# Side-chain swaps in a nanobody against an Opitutae SWIM-type domain-containing protein

The target is a SWIM-type domain-containing protein from Opitutae, possibly a single domain of it.

Target sequence: MFSAAKDAMASRAAQAYLNNRIARYGRLQELRIDSRARTMEGTCLLDGERTPITIQVERYEISERDGAKYLTMHRCRCARPWLQNLLRDFVEGRSVELPAWAAAAL

Starting nanobody, numbered sequentially like the target: EVQLVESGGGLVQPGGSLRLSCTTSTSISSIYYMGWYRQAPGKQRELVASILSTGDKNYADSMKGRFTISRDNARNTVFLEMNNLTTEDTAVYYCNAVKIYSPNYIDEYWGQGTQVTVSS

Folding the sequences together gives this model.
């Protein structure tokens, strides 16, 4: 019952959180989280560009250590080869600590 | 902003029960996330339970089955019902709220805490 509503709220929260932190680089126009499939898709307008770019996370995991929750993104896809390479090299497989309010919705 | 006031703490014997309350200064229905955290002396603050605006609840593994989070929208209050308490539950309990203001702004608020002491 709550999966779709929870995903919509999680997407709104994550969008607001990320936009506050990425303001130097661009703006996330839309974020969609599917907690059943463990996928994410975001549309981002990078500073200095006119066309938004879509970034897809094909699989994410939530893990817990010492009471803290972590997000790991396993496969990131993007239509721009340079950004695809950057995501693969620096983002995929890396664990990022989440605030509990973010983790509660994923 | 949002102000949070905790109440209901106190001294209780092992095996006893206690109900904490957290009252918000704004409509609780507009708040995305409410959480209860605790911090024992010398330890890190840890999540106890949380509830989303959707009604979805989450509990730390060590508390499941003993603690219940709930909310009363009419009173702008979130409750933590704690049962079968042990001395290891002794801590300051903090109320936490997260509110989404726009697609670009989300903010977090904390109460001042309420002491729970479980002692013979």
């Amino acid at each position: 019952m709550f999966s779709a509503a929870k995903d919509a709220m999680a997407s709104r929260a994550a969008q607001a959180y990320l936009n506050n932190r990425i303001a130097r680089y661009g703006r996330l126009q839309e974020l969609r989280i599917d907690s059943r499939a463990r996928t994410m898709e975001g549309t981002c307008l990078l500073d200095g560009e006119r066309t938004p770019i879509t970034i897809q996370v094909e699989r994410y995991e939530i893990s817990e250590r010492d009471g803290a929750k972590y997000l790991t993104m396993h496969r990131c896809r993007c239509a721009r080869p340079w950004l695809q390479n950057l995501l693969r090299d620096f983002v995929e497989g890396r664990s990022v600590e989440l605030p509990a309010w973010a983790a509660a919705a994923l | 902003e949002v102000q949070l006031v905790e109440s209901g703490g106190g001294l209780v014997q092992p095996g006893g029960s206690l109900r904490l309350s957290c009252t918000t200064s704004t409509s609780i229905s507009s708040i995305y996330y409410m959480g209860w955290y605790r911090q024992a002396p010398g330890k890190q603050r840890e999540l106890v339970a949380s509830i989303l605006s959707t009604g979805d609840k989450n509990y730390a593994d060590s508390m499941k089955g003993r603690f219940t989070i709930s909310r009363d929208n009419a009173r702008n209050t979130v409750f933590l019902e704690m049962n079968n308490l042990t001395t290891e539950d002794t801590a300051v309990y903090y109320c936490n709220a997260v509110k989404i203001y726009s697609p670009n702004y989300i903010d977090e608020y904390w109460g001042q805490g309420t002491q729970v002491t479980v002692s013979s």

All structures and binding outcomes here come from computed predictions, not measurements.

## V98L

The predicted effect of V98L on affinity is strongly detrimental. In the starting binder, V98 of CDR3 rests against target W101. With leucine, the complex cannot be modelled reliably, so the new contacts are unknown. The space beside the indole ring may be too tight for a longer side chain. The starting design remains the parent sequence, the best so far and the basis for the next trial.

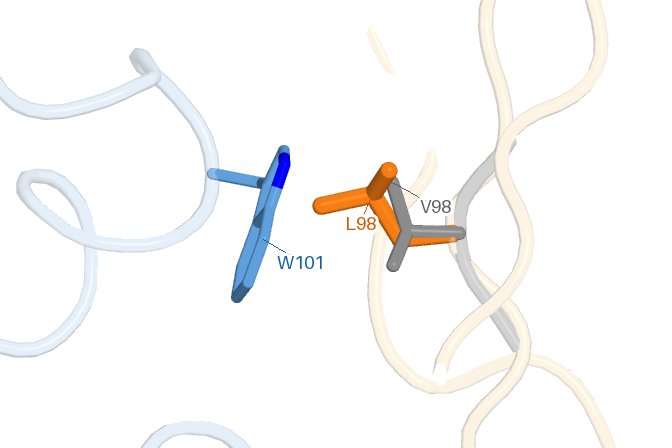
V98L beside target W101, with the variant laid onto the earlier pose (old side chain gray, new one orange, target residues blue). Here and below, any dashes link polar atoms that lie close in one sampled model; some don't hold up in repeat predictions, and the text doesn't count them.

## Y101L/I106F

Our model suggests that Y101L/I106F enhances recognition of the target. Binder position 101 makes no lasting contact as either residue. At CDR3 position 106, phenylalanine keeps isoleucine's contacts with target A16, Y17 and W101, and trades A13 for N20. Binder I100 gains target W101 while binder Y32 loses it. An aromatic ring plausibly suits this patch of alanine and aromatics, although neither swap is tested alone. Both are carried forward.

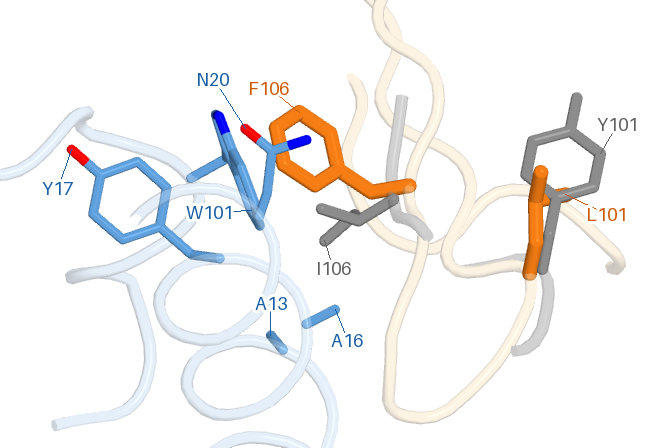
Y101L/I106F with target A13, A16, Y17, N20 and W101.

## P103V/F106M

Compared with the parent sequence, P103V/F106M produces looser predicted binding. Valine at CDR3 position 103 keeps the backbone hydrogen bond to target N19, but loses proline's contact with Q15 and the main-chain bond to A16. Methionine at 106 no longer reaches target N20. Binder Y32 regains target W101 as I100 lets it go. Either swap could loosen the loop's hold on the helix, and neither is kept.

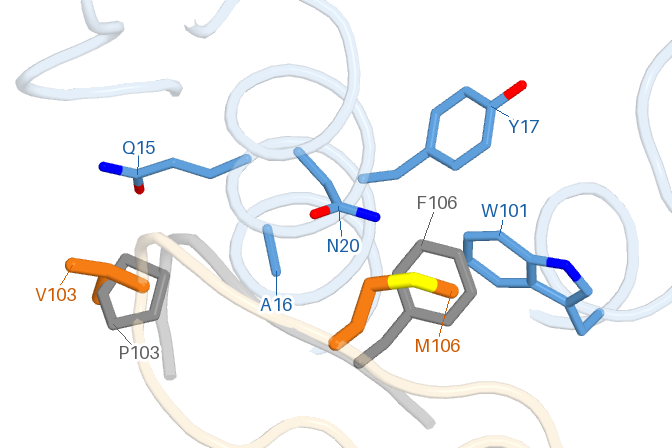
P103V/F106M with target Q15, A16, Y17, N20 and W101.

## Y32Q/S102D

In the prediction, the Y32Q/S102D mutant looks like a step backward. Binder Y32, in CDR1, spans target M9 and A13, whereas glutamine reaches only M9. Binder position 102 merely grazes target A16 with either side chain. Reduced nonpolar cover may outweigh a new hydrogen bond from binder N104 to target R27, though the added charge could also matter. The parent sequence stands.

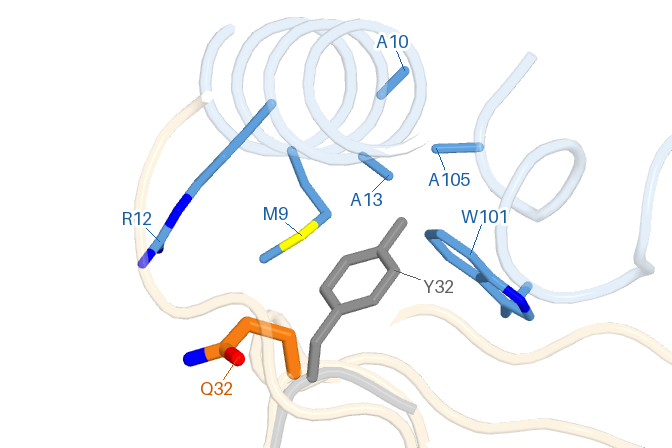
Y32Q with target M9, A10, R12, A13, W101 and A105.

## S53I/P103S

Predicted affinity after S53I/P103S stands above that of the parent sequence. In CDR2, S53 only brushes target M9, while isoleucine settles against it, a natural pairing of nonpolar side chains. Serine at binder position 103 preserves proline's contact with target Q15 and the backbone bonds to A16 and N19. The visible gain is thus at 53, but a contribution from serine cannot be excluded. Both swaps join the parent sequence.

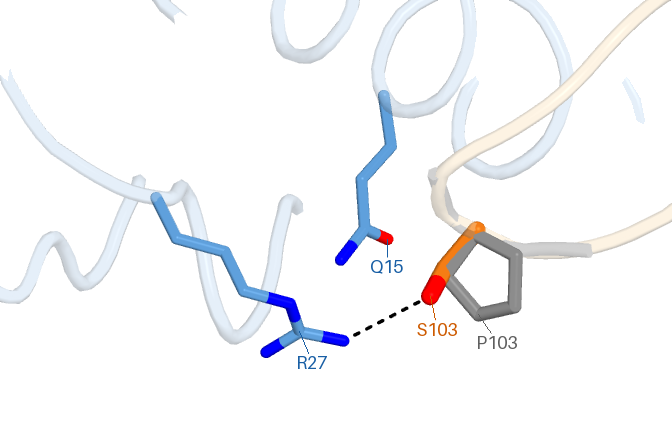
P103S with target Q15 and R27.

## D56W/S103Y

D56W/S103Y is expected to have a detrimental effect on affinity. Tryptophan at CDR2 position 56 lies against target K6, which aspartate only skims. Tyrosine at 103 keeps the backbone bonds but leaves target Q15 for N19 and R27, and binder N104 loses its hydrogen bond to N19. That loss, or the removal of an acid near a lysine, may offset the contacts gained here and elsewhere. The pair is discarded.

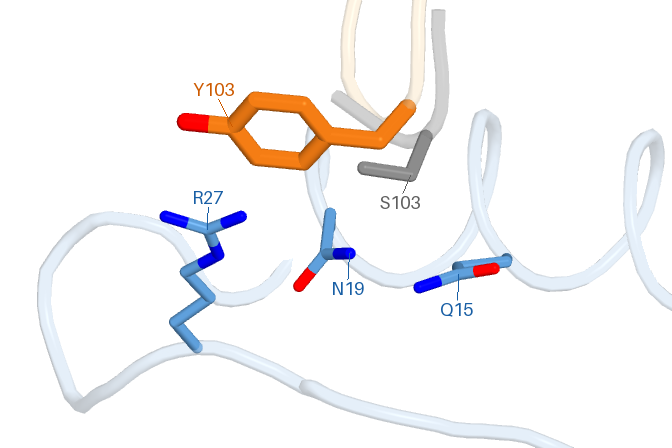
S103Y with target Q15, N19 and R27.

## D56N

Our model suggests that D56N hinders recognition of the target. The aspartate's faint contacts with target M1 and K6 disappear, as do those of binder Y33 with target A104 and binder I100 with target W101. Asparagine is similar in size but neutral, so the result points to a useful attraction to K6, even without a settled salt bridge. D56 stays.

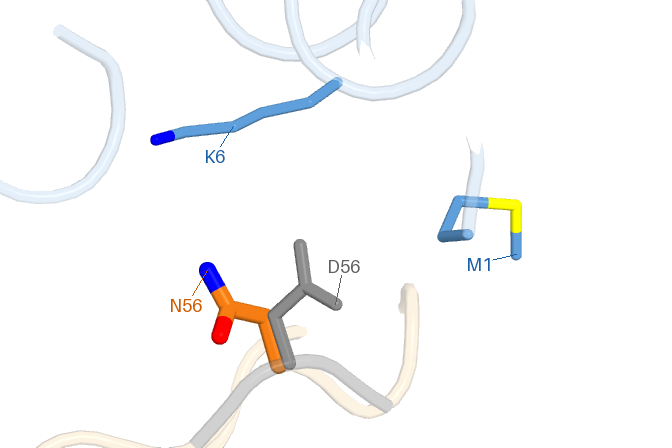
D56N with target M1 and K6.

## Y32V/L52I

Y32V/L52I produces much looser modelled binding than the parent sequence. Valine at 32 retains target M9 but not A13, and isoleucine at CDR2 position 52 exchanges target A104 for M9 and A105. In CDR3, I100 slips from target A13 to A16, and S103 loses its main-chain bond to A16. These β-branched replacements seem to disturb the fit beyond their own sites, and both are dropped.

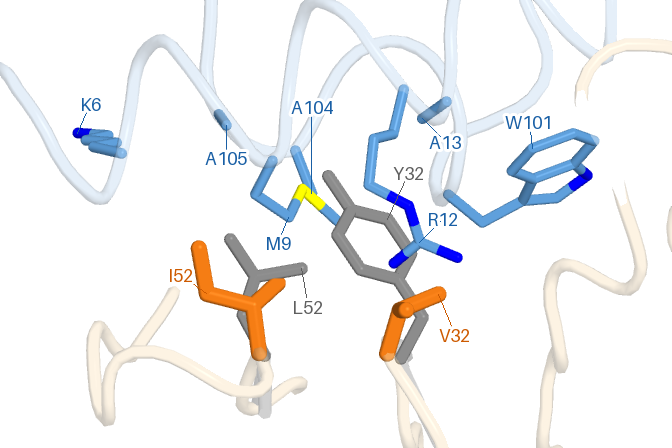
Y32V/L52I with target K6, M9, R12, A13, W101, A104 and A105.

## L52F

The L52F mutant looks like an improvement in predicted binding. Leucine touches target A104, and phenylalanine extends that contact to W101. Binder D56 now forms a salt bridge with target K6, while binder Y33 loses target A104. The gain belongs to this single swap, probably because the broader ring covers more of the tryptophan. F52 enters the parent sequence.

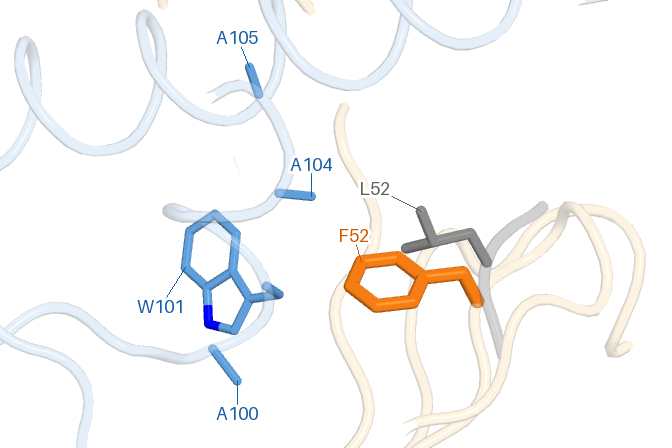
L52F with target A100, W101, A104 and A105.

## T54A/V98A

Computed affinity after T54A/V98A falls far below that of the parent sequence. Binder T54, in CDR2, has only glancing contacts with target K6 and M9, and alanine loses them. Binder A98 still meets target W101, and binder E108 gains a hydrogen bond to that residue. The contacts do not explain so large a drop, though alanine may underfill the space that valine occupies. Neither swap is retained.

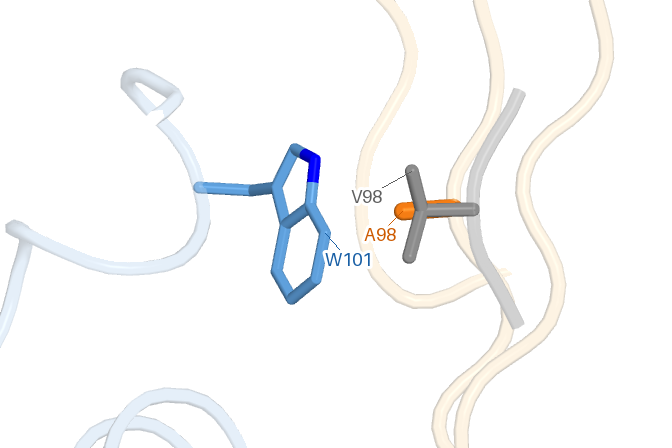
V98A beside target W101.

## V98M/F106N

The expected effect of V98M/F106N on affinity is severely detrimental. The binder adopts a different pose, with M98 against target H74 instead of W101. N106 gives up the whole phenylalanine patch and only grazes target R88. Changing two neighbours of the tryptophan together probably removes the anchor for the original pose. The parent sequence is unchanged.

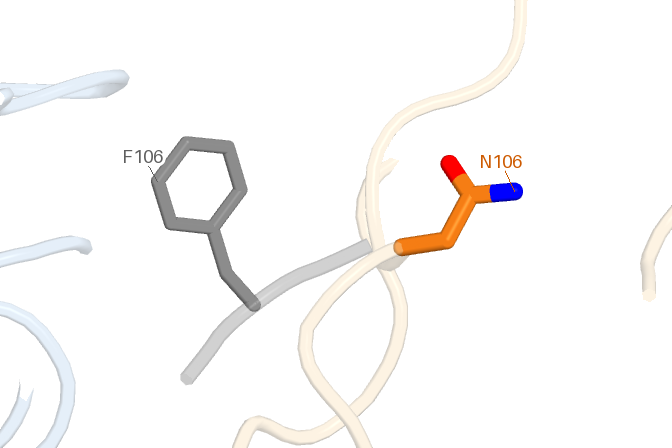
F106N, with the old binder laid onto the new pose and no target residue close enough to draw.

## I100D

Our model suggests that I100D greatly hinders recognition of the target. Binder I100, in CDR3, nestles against target R12, A13 and W101. Aspartate replaces this packing with a salt bridge to R12, and binder S103 loses its main-chain bond to target A16. The ion pair apparently cannot repay the lost nonpolar contact and the cost of stripping water from a carboxylate. I100 stays.

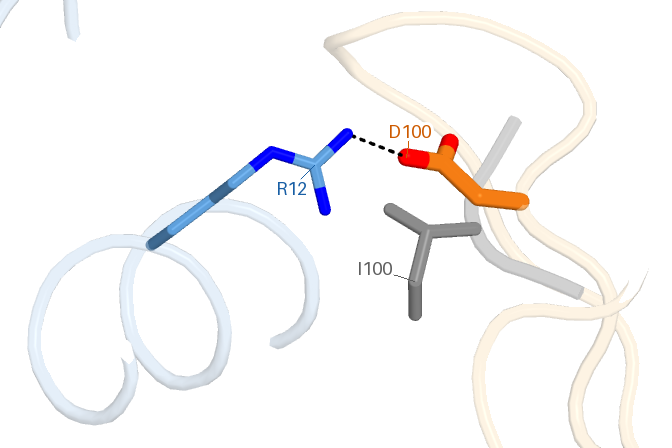
I100D beside target R12, with the old binder laid onto the new pose.

## Y32S/Y33F

Relative to the parent sequence, Y32S/Y33F produces looser predicted binding. Serine at 32 loses both target M9 and A13, whereas phenylalanine at CDR1 position 33 meets target W101 as tyrosine does. The missing ring at 32 is the likelier cause, but the hydroxyl at 33 is not tested separately. Both tyrosines remain.

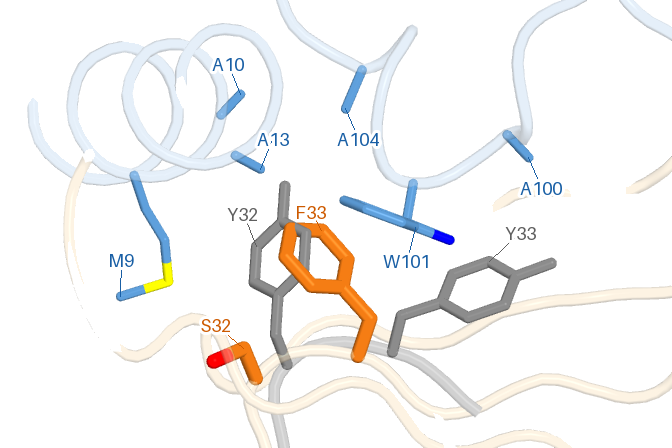
Y32S/Y33F with target M9, A10, A13, A100, W101 and A104.

## I100L/F106I

As modelled, the I100L/F106I mutant looks like a large step backward. Leucine at 100 keeps target R12 and A13 but trades W101 for M9. Isoleucine, the starting residue at 106, now touches only target W101. Binder S103 also loses target Q15 and its bond to N19. Both swaps are nonpolar, which suggests that CDR3 needs the matching shape as well as hydrophobicity. They are set aside.

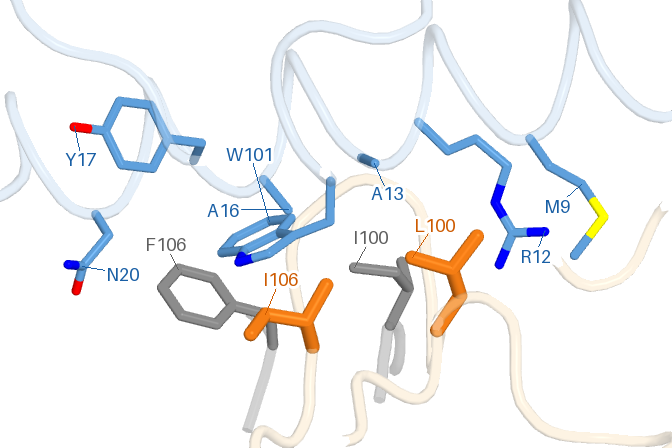
I100L/F106I with target M9, R12, A13, A16, Y17, N20 and W101.

## S103T

Predicted affinity after S103T stands about level with that of the parent sequence. Threonine keeps the contact with target Q15 and the backbone bonds to A16 and N19. Since these bonds use the binder's main chain, an extra methyl group plausibly matters little. The parent sequence retains serine.

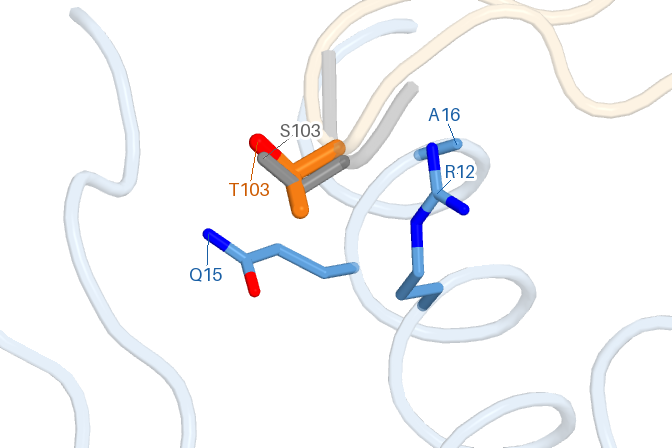
S103T with target R12, Q15 and A16.

## S103G/F106D

S103G/F106D is predicted to be highly detrimental to affinity. No dependable pose emerges, so the fate of the contacts at either position is unknown. Glycine may make the loop too flexible, while aspartate would bring a charge to the largely nonpolar patch at target A16, Y17 and W101. Neither is adopted.

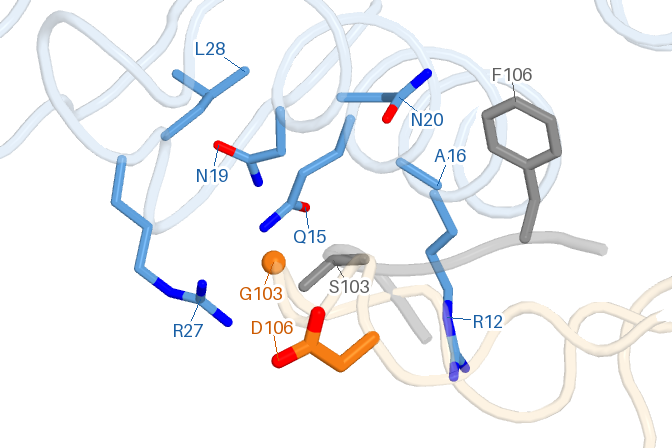
S103G/F106D with target R12, Q15, A16, N19, N20, R27 and L28.

## Y32H/Y33V

Our model suggests that Y32H/Y33V strongly hinders recognition of the target. Histidine at 32 keeps target M9 and hydrogen-bonds to R12 but loses A13, and valine at 33 still touches target W101. The pose shifts, bringing binder framework residues Y37 and L47 onto target A100. CDR2 loses its contacts from F52, I53 and D56 to target W101, M9 and K6, respectively. The tyrosines may therefore help position the neighbouring loop, and both are kept.

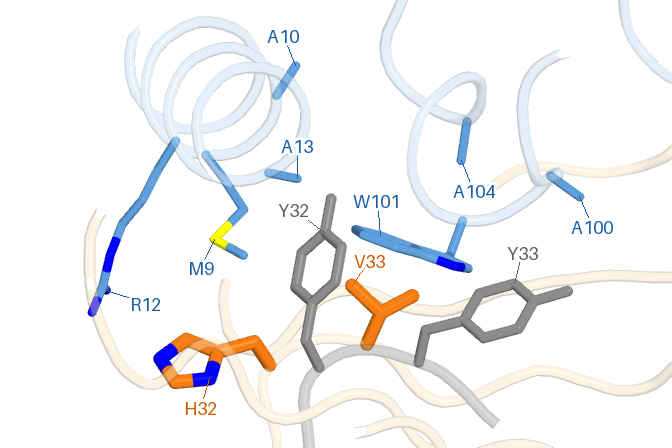
Y32H/Y33V with target M9, A10, R12, A13, A100, W101 and A104.

## L52F/S53I/Y101L/P103S/I106F

The best design overall carries these five swaps. It is predicted to bind far better than the starting nanobody, and its interface is modelled with confidence.

Final sequence: EVQLVESGGGLVQPGGSLRLSCTTSTSISSIYYMGWYRQAPGKQRELVASIFITGDKNYADSMKGRFTISRDNARNTVFLEMNNLTTEDTAVYYCNAVKILSSNYFDEYWGQGTQVTVSS

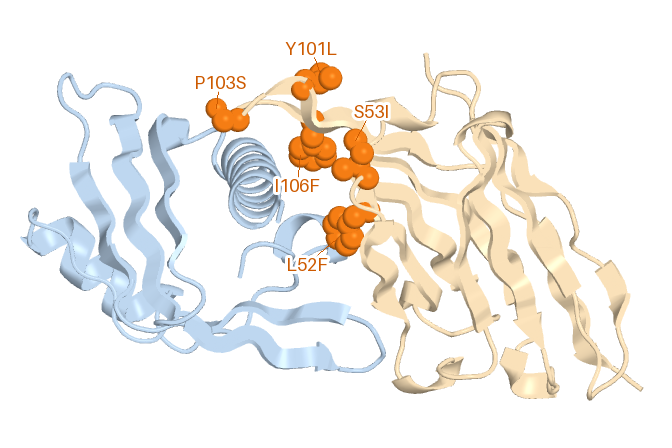
The final complex, with the target pale blue, the binder pale orange and the side chains that differ from the start as orange spheres.

## What the target wants from a binder

The predictions favor a close nonpolar fit around target W101, supplied by binder Y33, F52, V98, I100 and F106. Phenylalanine at 52, valine at 98 and isoleucine at 100 each have support from single swaps. The preference for aromatic rings at 33 and 106 rests on paired swaps and is less certain.

Along the target helix from K6 to N20, the predictions favor an acid at binder position 56 facing K6, isoleucine at 53 against M9, and tyrosine at 32 across M9 and A13. Binder I100 and F106 continue this cover from target R12 to N20. Serine or threonine suits binder position 103, whose backbone bonds to target A16 and N19, while binder N104 adds a hydrogen bond to N19.

The predictions disfavor resizing binder V98, neutralizing D56, or replacing the rings at 32 and 106 with smaller or more polar side chains. They also argue against trading nonpolar packing for a charge at binder position 100, even when the trade creates a salt bridge.